A lone aspartate, set in a loop, stands out as the only acidic residue of a site rich in arginine and lysine. The site belongs to an HTH marR-type domain-containing protein from Alphaproteobacteria, and the sequence shown may be one domain of it. All structures here are models, so read every effect on binding as a prediction, not a measurement.

Target: MAFPADTGSSYDLDKQVGFRLRLAMQKHTDIFFKNMDLGLTQAQFATMARLRTTGACSQNQLGRSVGLDTASMVGVIRRLKARKLISIAKNKEDRRRVIIDLTAAGHMLIGNAIEMGTRANEQTLAPLTATQRKQLISLLSLLVASEDDAPEE

Starting design: MSAEERRVRRMLRDLVRIDEEIDREMRRLAAEGRRGSEEYRALEAAFGAVADRMNELVAELMELRRRR

Folding the sequences together gives this model.
């Protein structure tokens, strides 16, 4: 028995941004996994890379800066701590909050991991020209910008 | 890439999968309010052991690459 065609609207799944982003992310995740030899997930890599550039910061700041919800960030922090790649200290002004920083081992590991992350990035972007890569990153940045992040006039 | 490097990389990939499974189970127990359970403590121990093993394998991989 065949389902009748939907004649009430012209919905095209292939044109939905959420669908396209999900497929692209799945492909990138697979490429990242094949290139990352140091036992880091994409979330763990992003977290360490952010800490490398921004230095010590609170867990909440870190989560916002890498786009992870609280539960996901807790898991990432636990894993990086267990591998001795980060240190965790209580905030002197509010002992319920913690400050996260890379250890010496963490700095060494992320220094090696960046080459692998760069390879994954290049492989994911391989179908695109240099101009298209710049356009893609710019457009994605626009999509994730919030009104709070927009420049004030 | 040498056979030794391929072996170490495969072991690291396997450990990442095991770690993800441990993470899922720990999250499930936490959501059920069971962070104080013996099950949770056993997962914490396994989690620590996996992390230690990953560090050993990464050190081995880096040494193998230095020799190339």
């Amino acid at each position: 028995m065949a389902f009748p065609a939907d004649t009430g609207s012209s919905y095209d799944l292939d044109k939905q941004v959420g669908f396209r982003l999900r497929l692209a992310m799945q492909k990138h995740t697979d490429i990242f996994f094949k290139n990352m030899d140091l036992g880091l997930t994409q979330a763990q890599f992003a977290t360490m890379a952010r800490l490398r550039t921004t230095g010590a910061c609170s867990q909440n700041q870190l989560g916002r800066s890498v786009g992870l919800d609280t539960a996901s960030m807790v898991g990432v922090i636990r894993r990086l701590k267990a591998r001795k790649l980060i240190s965790i200290a209580k905030n002197k002004e509010d002992r319920r909050r913690v400050i996260i920083d890379l250890t010496a081992a963490g700095h060494m590991l992320i220094g090696n991991a960046i080459e692998m992350g760069t390879r994954a990035n290049e492989q994911t972007l391989a179908p695109l020209t240099a101009t298209q890569r710049k356009q893609l990153i710019s457009l994605l940045s626009l999509l994730v910008a919030s009104e709070d992040d927009a420049p004030e006039e | 890439m040498s056979a030794e490097e391929r072996r170490v990389r495969r072991m690291l990939r396997d450990l990442v999968r095991i770690d993800e499974e441990i993470d899922r189970e720990m999250r499930r127990l936490a959501a059920e309010g069971r962070r104080g359970s013996e099950e949770y403590r056993a997962l914490e121990a396994a989690f620590g052991a996996v992390a230690d093993r990953m560090n050993e394998l990464v050190a081995e991989l880096m040494e193998l690459r230095r020799r190339r």

The binder is a 68-residue minibinder that meets the target with two helices. Each round changes the best design so far, called the reference, and is compared with it. The starting design is the first reference.

## Round 1: positions 12, 52 and 55

L12F, D52S and N55Y together score far below the reference and are dropped. In the reference, L12 on helix 1 grazes target D37. On helix 2, D52 forms a salt bridge with target K84, and N55 lies against target R83, hydrogen bonding to it and to its backbone. The variant cannot be placed on the target with confidence. Removing the charge and adding aromatic bulk could both be costly, but their effects cannot be separated.

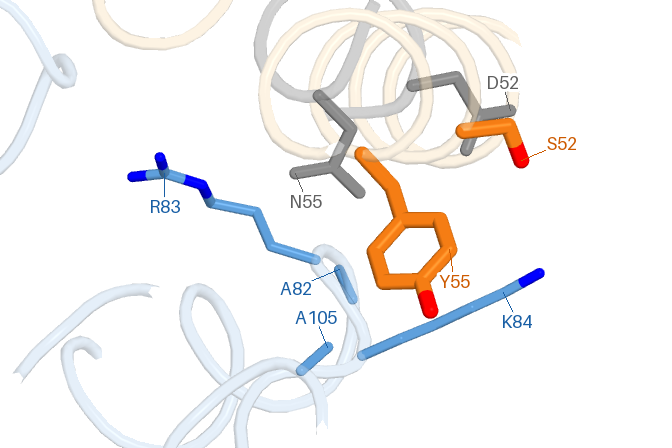
N55Y and D52S near target A82, R83 and K84, with old side chains in gray, new ones in orange and target residues in blue. Each close-up shows one of several predicted models, with close polar atoms joined by dashes; a bond that most other predictions lack is treated as absent in the text.

## Round 2: position 27

R27S leaves the modelled interface about as good as before and is not kept. On helix 1, the arginine only brushes target A71, and serine makes no lasting contact, so there seems to be little to lose.

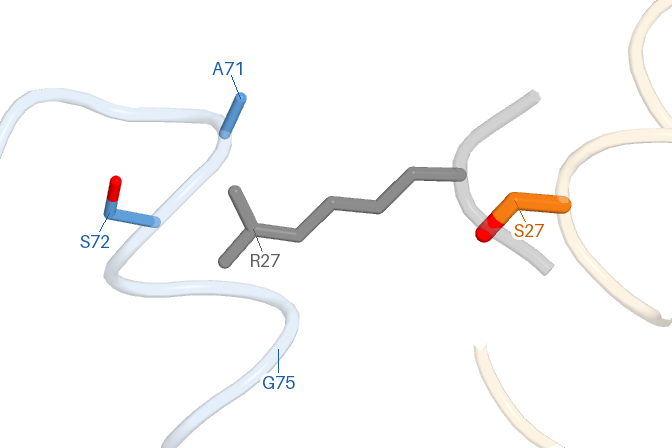
R27S with target A71, S72 and G75.

## Round 3: position 9

R9K scores level with the reference, which stays. Lysine on helix 1 keeps the arginine's packing and salt bridge with target D37 but loses its hydrogen bond to the backbone of target K34. That bond appears dispensable.

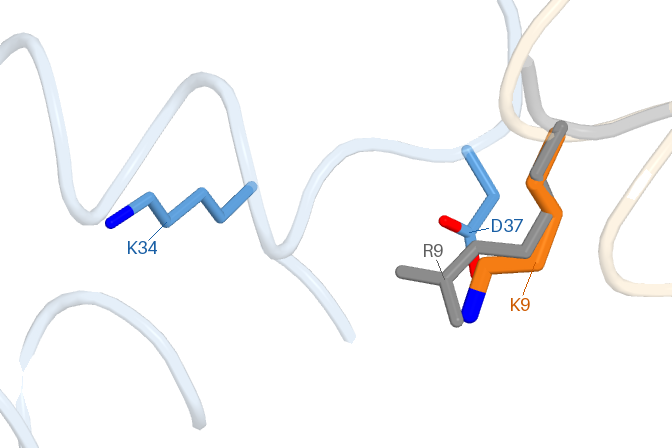
R9K beside target K34 and D37.

## Round 4: position 47

F47W is computed to be strongly unfavorable and is discarded. The helix 2 phenylalanine rests on target R78, R79 and A82, whereas tryptophan keeps the arginines and loses A82. The larger ring may fit this helical surface poorly.

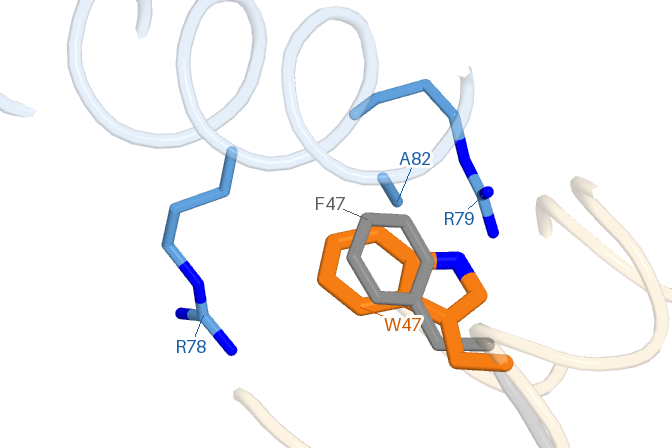
F47W with target R78, R79 and A82.

## Round 5: positions 51, 54 and 61

A51G, M54Y and L61F, all on helix 2, are computed to be neutral as a set and are not adopted. Glycine gives up the alanine's packing on target A82 and R83, barely reaching A82. Y54 stays against R83 and adds a hydrogen bond to the backbone of target L38, while F61 extends the leucine's contact from target D37 to L38.

Elsewhere, binder R13 bonds to the backbone of target F33, binder D19 pairs with R83, and binder V58 reaches target L109. Binder N55 loses its packing and a hydrogen bond with R83. Gains and losses may simply cancel.

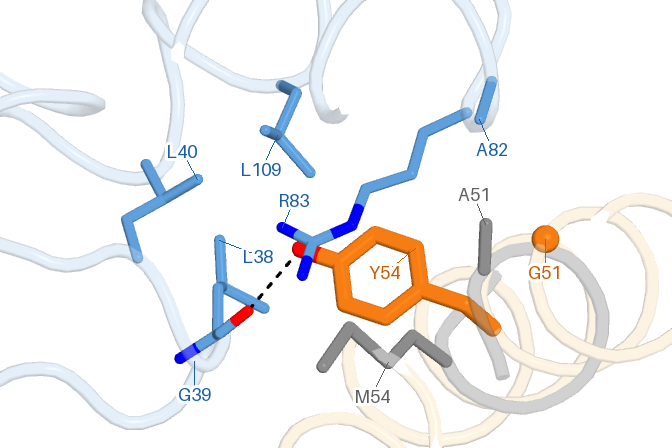
M54Y and A51G among target L38, G39, A82 and R83.

## Round 6: position 19

With D19S the modelled interface improves, and this design becomes the reference. The helix 1 aspartate packs against target R79 and forms a salt bridge with it, while serine only skims it. Binder E20 now packs on R79 as binder D23 stops doing so, and binder M54 reaches target G39. A small polar residue may let its neighbors settle better, enough to outweigh the lost charge pair.

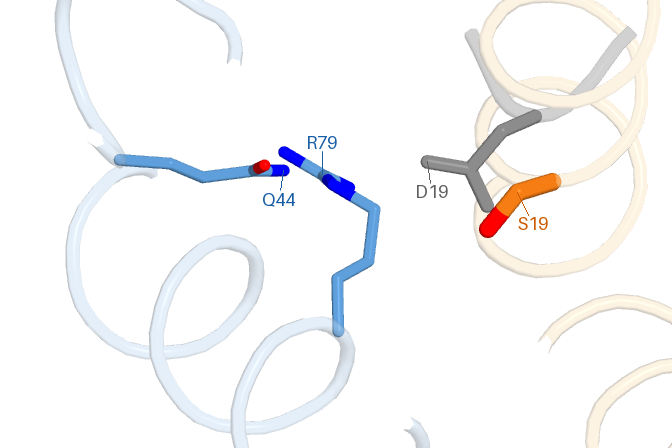
D19S near target Q44 and R79.

## Round 7: position 19

S19A scores far below the new reference, so serine stays. Alanine has no stable target contact, and binder E20 no longer packs on target R79. Smallness alone evidently does not account for serine's advantage. Its hydroxyl may suit the polar surroundings of R79, though these modest contact changes do not fully explain so large a drop.

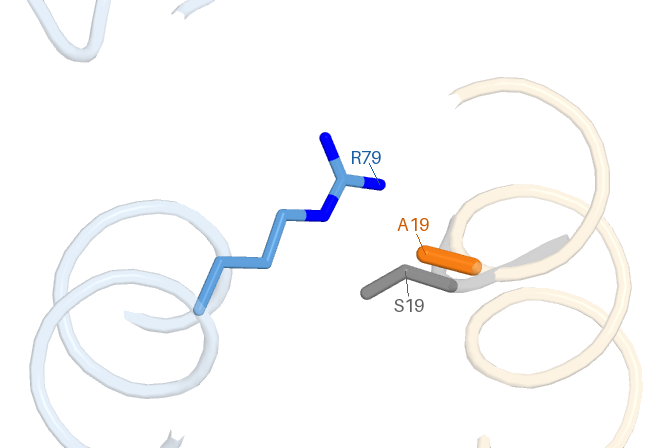
S19A beside target R79.

## Round 8: positions 12, 62 and 65

The combination of L12I, M62L and R65Y is computed to be favorable, and all three changes enter the reference. I12 lightly touches target L38 and G39 as well as D37. On helix 2, L62 packs against target L38 and N112, where methionine in the outgoing reference meets only N112. Y65 trades the arginine's salt bridge with D37 for a hydrogen bond, and packs on D37 and target M116. Binder R13 also gains hydrogen bonds to the backbone of target F33 and K34.

Tyrosine plausibly suits this mixed patch by offering a hydroxyl to the acid and a ring to the methionine, but the credit belongs to the set.

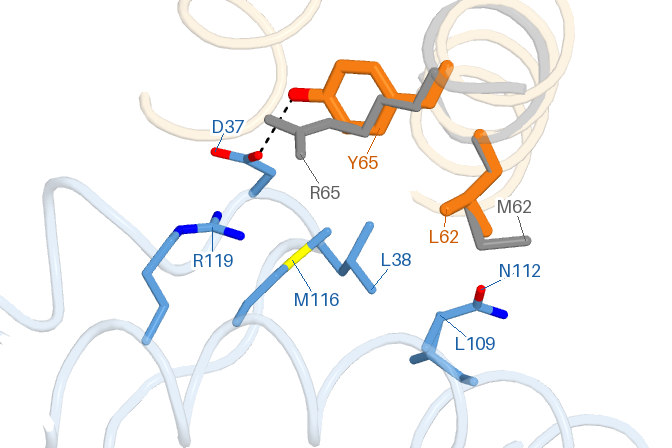
R65Y and M62L with target D37, L38, N112 and M116.

## Round 9: position 25

E25R makes no appreciable difference to the score and is left out. Neither side chain at this helix 1 position holds a target contact, which probably explains why reversing the charge is tolerated.

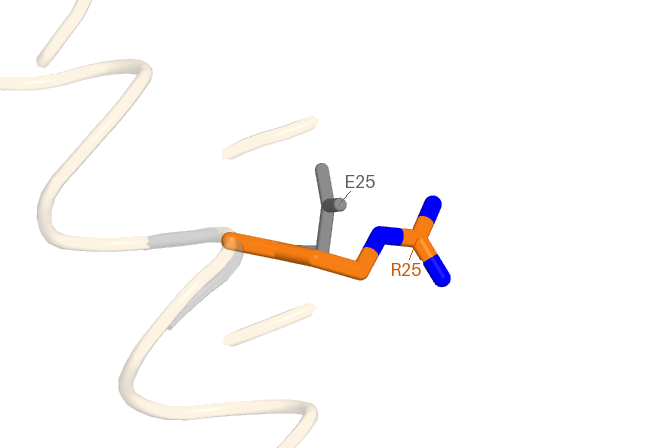
E25R, with no target residue close enough to be drawn.

## Round 10: position 27

For R27G the computed effect is negligible, and the reference stands. The arginine now sits near the like charge of target R78, while glycine makes no persistent contact. Removing that possible repulsion brings no evident benefit.

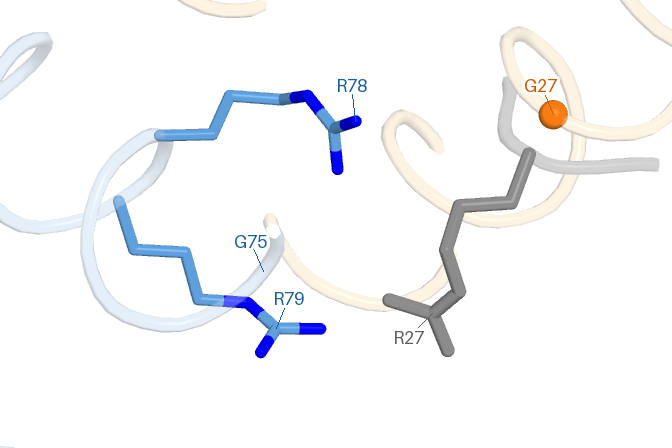
R27G near target G75, R78 and R79.

## Round 11: positions 23, 26 and 65

The modelled interface deteriorates sharply with D23N, M26Y and Y65L, and none is retained. In the reference, D23 on helix 1 forms salt bridges with target R78 and R79, nearby M26 lies against R78, and Y65 hydrogen bonds to target D37 and packs on D37 and M116. No reliable bound arrangement emerges for the variant. Losing the acid, crowding R78 or removing the tyrosine could each contribute.

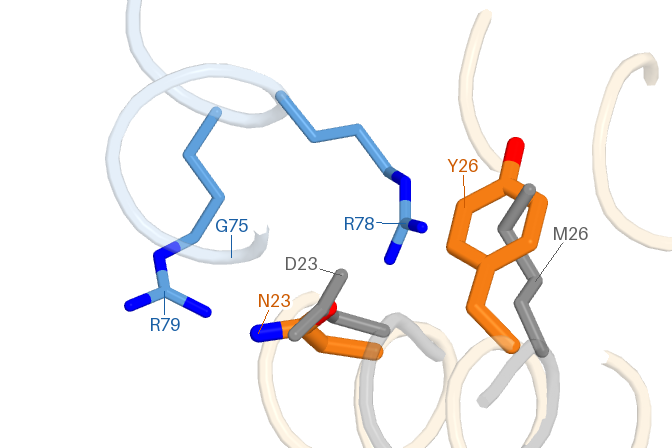
D23N and M26Y near target G75, R78 and R79, with the variant laid onto the earlier design's pose.

## Round 12: positions 16, 55 and 62

V16T, N55Q and L62V are computed to be highly unfavorable together and are set aside. On helix 1, threonine barely meets target G39, against which valine packs. The longer Q55 still packs on and hydrogen bonds to target R83 but loses the bond to its backbone. The shorter V62 keeps target N112 and loses L38. Each contact loosens, so the cost may be shared.

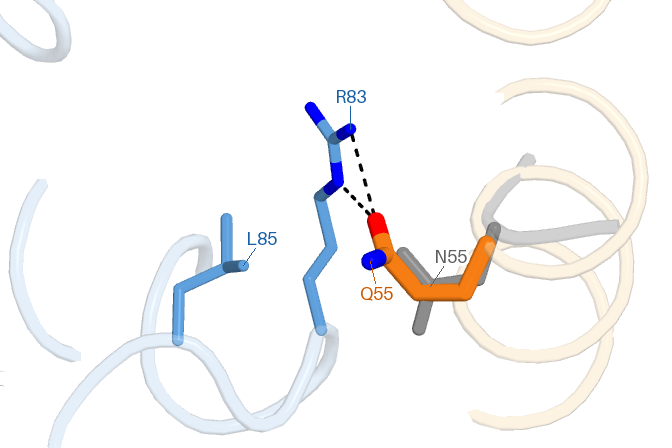
N55Q with target R83 and L85.

## Round 13: position 51

A51V scores far below the reference, and alanine remains. Both residues pack against target A82 and R83. With valine, however, binder D52 loses its salt bridge to target K84, and binder R13 loses its bond to the backbone of target F33. The branched side chain may wedge the helices apart where they approach closely.

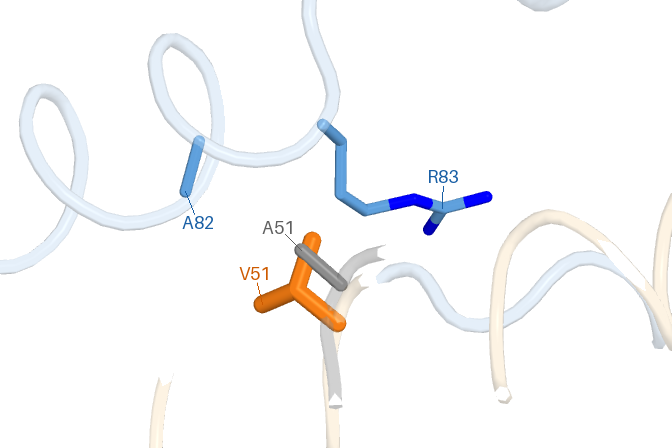
A51V against target A82 and R83.

## Round 14: position 20

Under E20S the modelled interface holds steady, and the change is not taken up. In this reference the helix 1 glutamate only grazes target T41 and R79. Serine hydrogen bonds to R79, perhaps a fair exchange for the nearby negative charge.

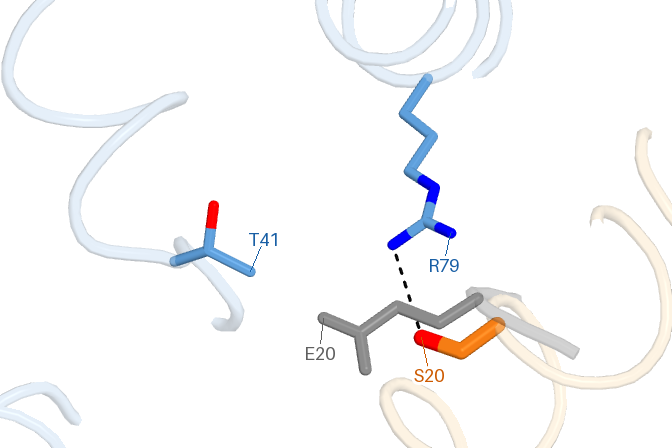
E20S beside target T41 and R79.

## Round 15: position 27

R27K scores on a par with the reference and is not kept. Lysine leaves a positive charge near target R78, just as arginine does, so the local chemistry hardly changes.

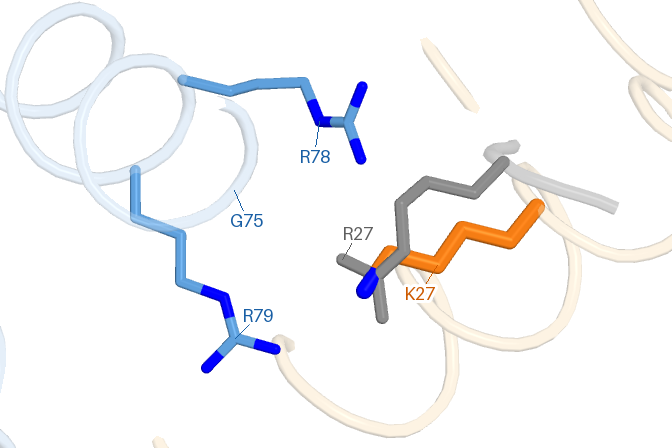
R27K with target G75, R78 and R79.

## Round 16: positions 20, 27 and 65

Together, E20N, R27E and Y65F score below the reference and are dropped. N20 turns a light contact into a hydrogen bond with target R79, and E27 replaces like-charge proximity with a salt bridge to target R78. F65 keeps target M116 but loses both the hydrogen bond and the packing with D37. The missing hydroxyl is a plausible cause, although no variant tests it alone.

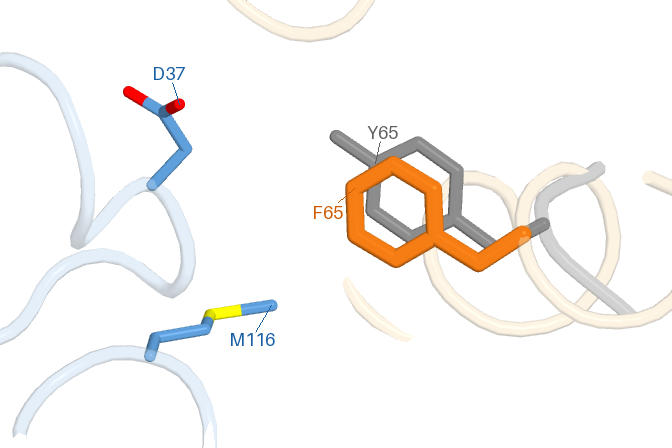
Y65F with target D37 and M116.

## Round 17: position 47

F47E is computed to be favorable and joins the reference. Glutamate gives up the ring's contacts with target R79 and A82, but still packs on R78 and adds a salt bridge to it. Binder R13 loses its bond to the backbone of target F33. Taken with F47W, this suggests that the arginine-rich surface is better served by a flexible acid than by aromatic bulk.

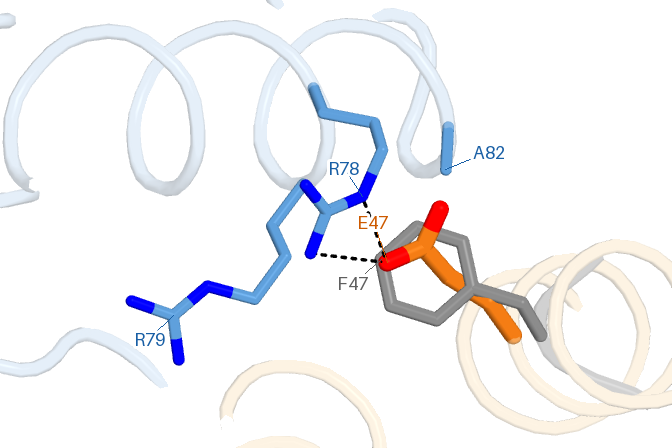
F47E near target R78, R79 and A82.

## Round 18: position 9

R9I neither raises nor lowers the score appreciably, so arginine stays. Isoleucine packs on target D37 without the salt bridge or the bond to the backbone of target K34. Binder L62 gains target M108, while binder Y65 loses its packing on D37 and M116. As lysine is also tolerated, contact with D37 may matter more here than charge.

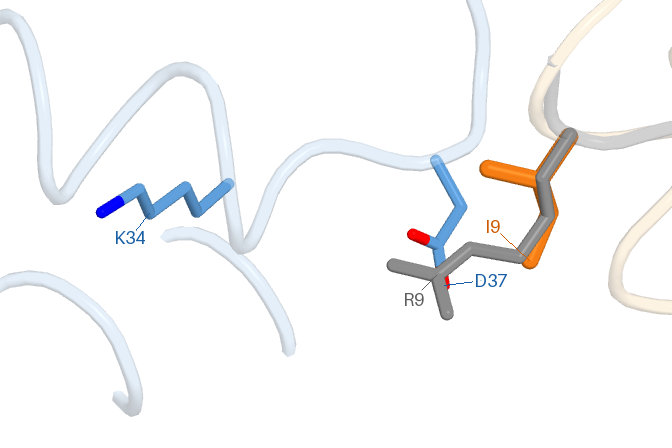
R9I beside target K34 and D37.

## Round 19: position 13

R13A is computed to be roughly neutral and is not carried forward. The helix 1 arginine packs on target F33 and hydrogen bonds to the backbone of K34, whereas alanine just brushes F33. Binder Y65 again loses its packing on target D37 and M116. The contacts do not explain why these losses cost so little.

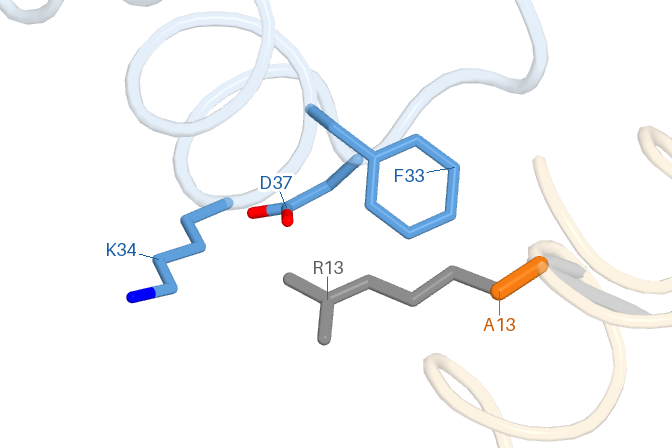
R13A with target F33, K34 and D37.

## What this target wants

The best design overall comes from round 17 and carries L12I, D19S, F47E, M62L and R65Y. It scores far above the start, and its interface is predicted with confidence.

Final design: MSAEERRVRRMIRDLVRISEEIDREMRRLAAEGRRGSEEYRALEAAEGAVADRMNELVAELLELYRRR

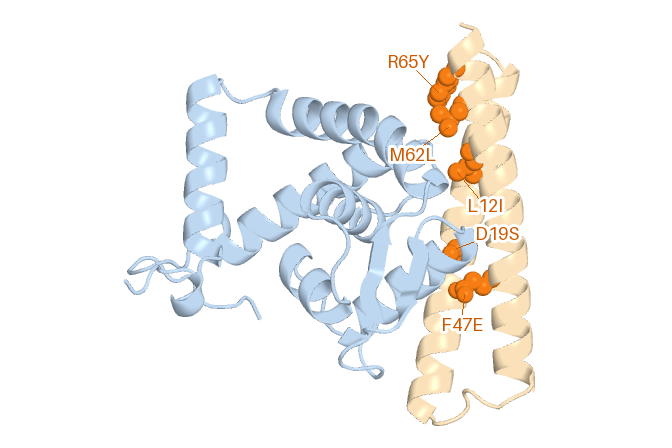
The whole final complex, with the target in pale blue, the binder in pale orange and side chains that differ from the start as orange spheres.

Along the target's basic helix, the predictions favor well-placed acids. Binder E47 and D23 pair with target R78, binder E20 with R79, and binder D52 with K84 in the adjoining loop. Only the gain at 47 is isolated, and acid is not preferred everywhere: position 19 does best with serine, ahead of aspartate and alanine. Against target A82 and R83, the models favor a small residue at binder 51 and retain asparagine at 55, which reaches the backbone.

Around the target's D37 to G39 loop, the favored design packs nonpolar side chains from binder V16, M54, V58, L61 and L62, with Y65 hydrogen bonding to D37. Support for leucine at 62 and tyrosine at 65 comes only from combined changes. Binder positions 9, 13, 20, 25 and 27 tolerate the single changes tried.

The predictions argue most directly against tryptophan at 47, valine at 51 and alanine at 19. They also caution against combinations that disturb binder D23, D52, N55 or Y65.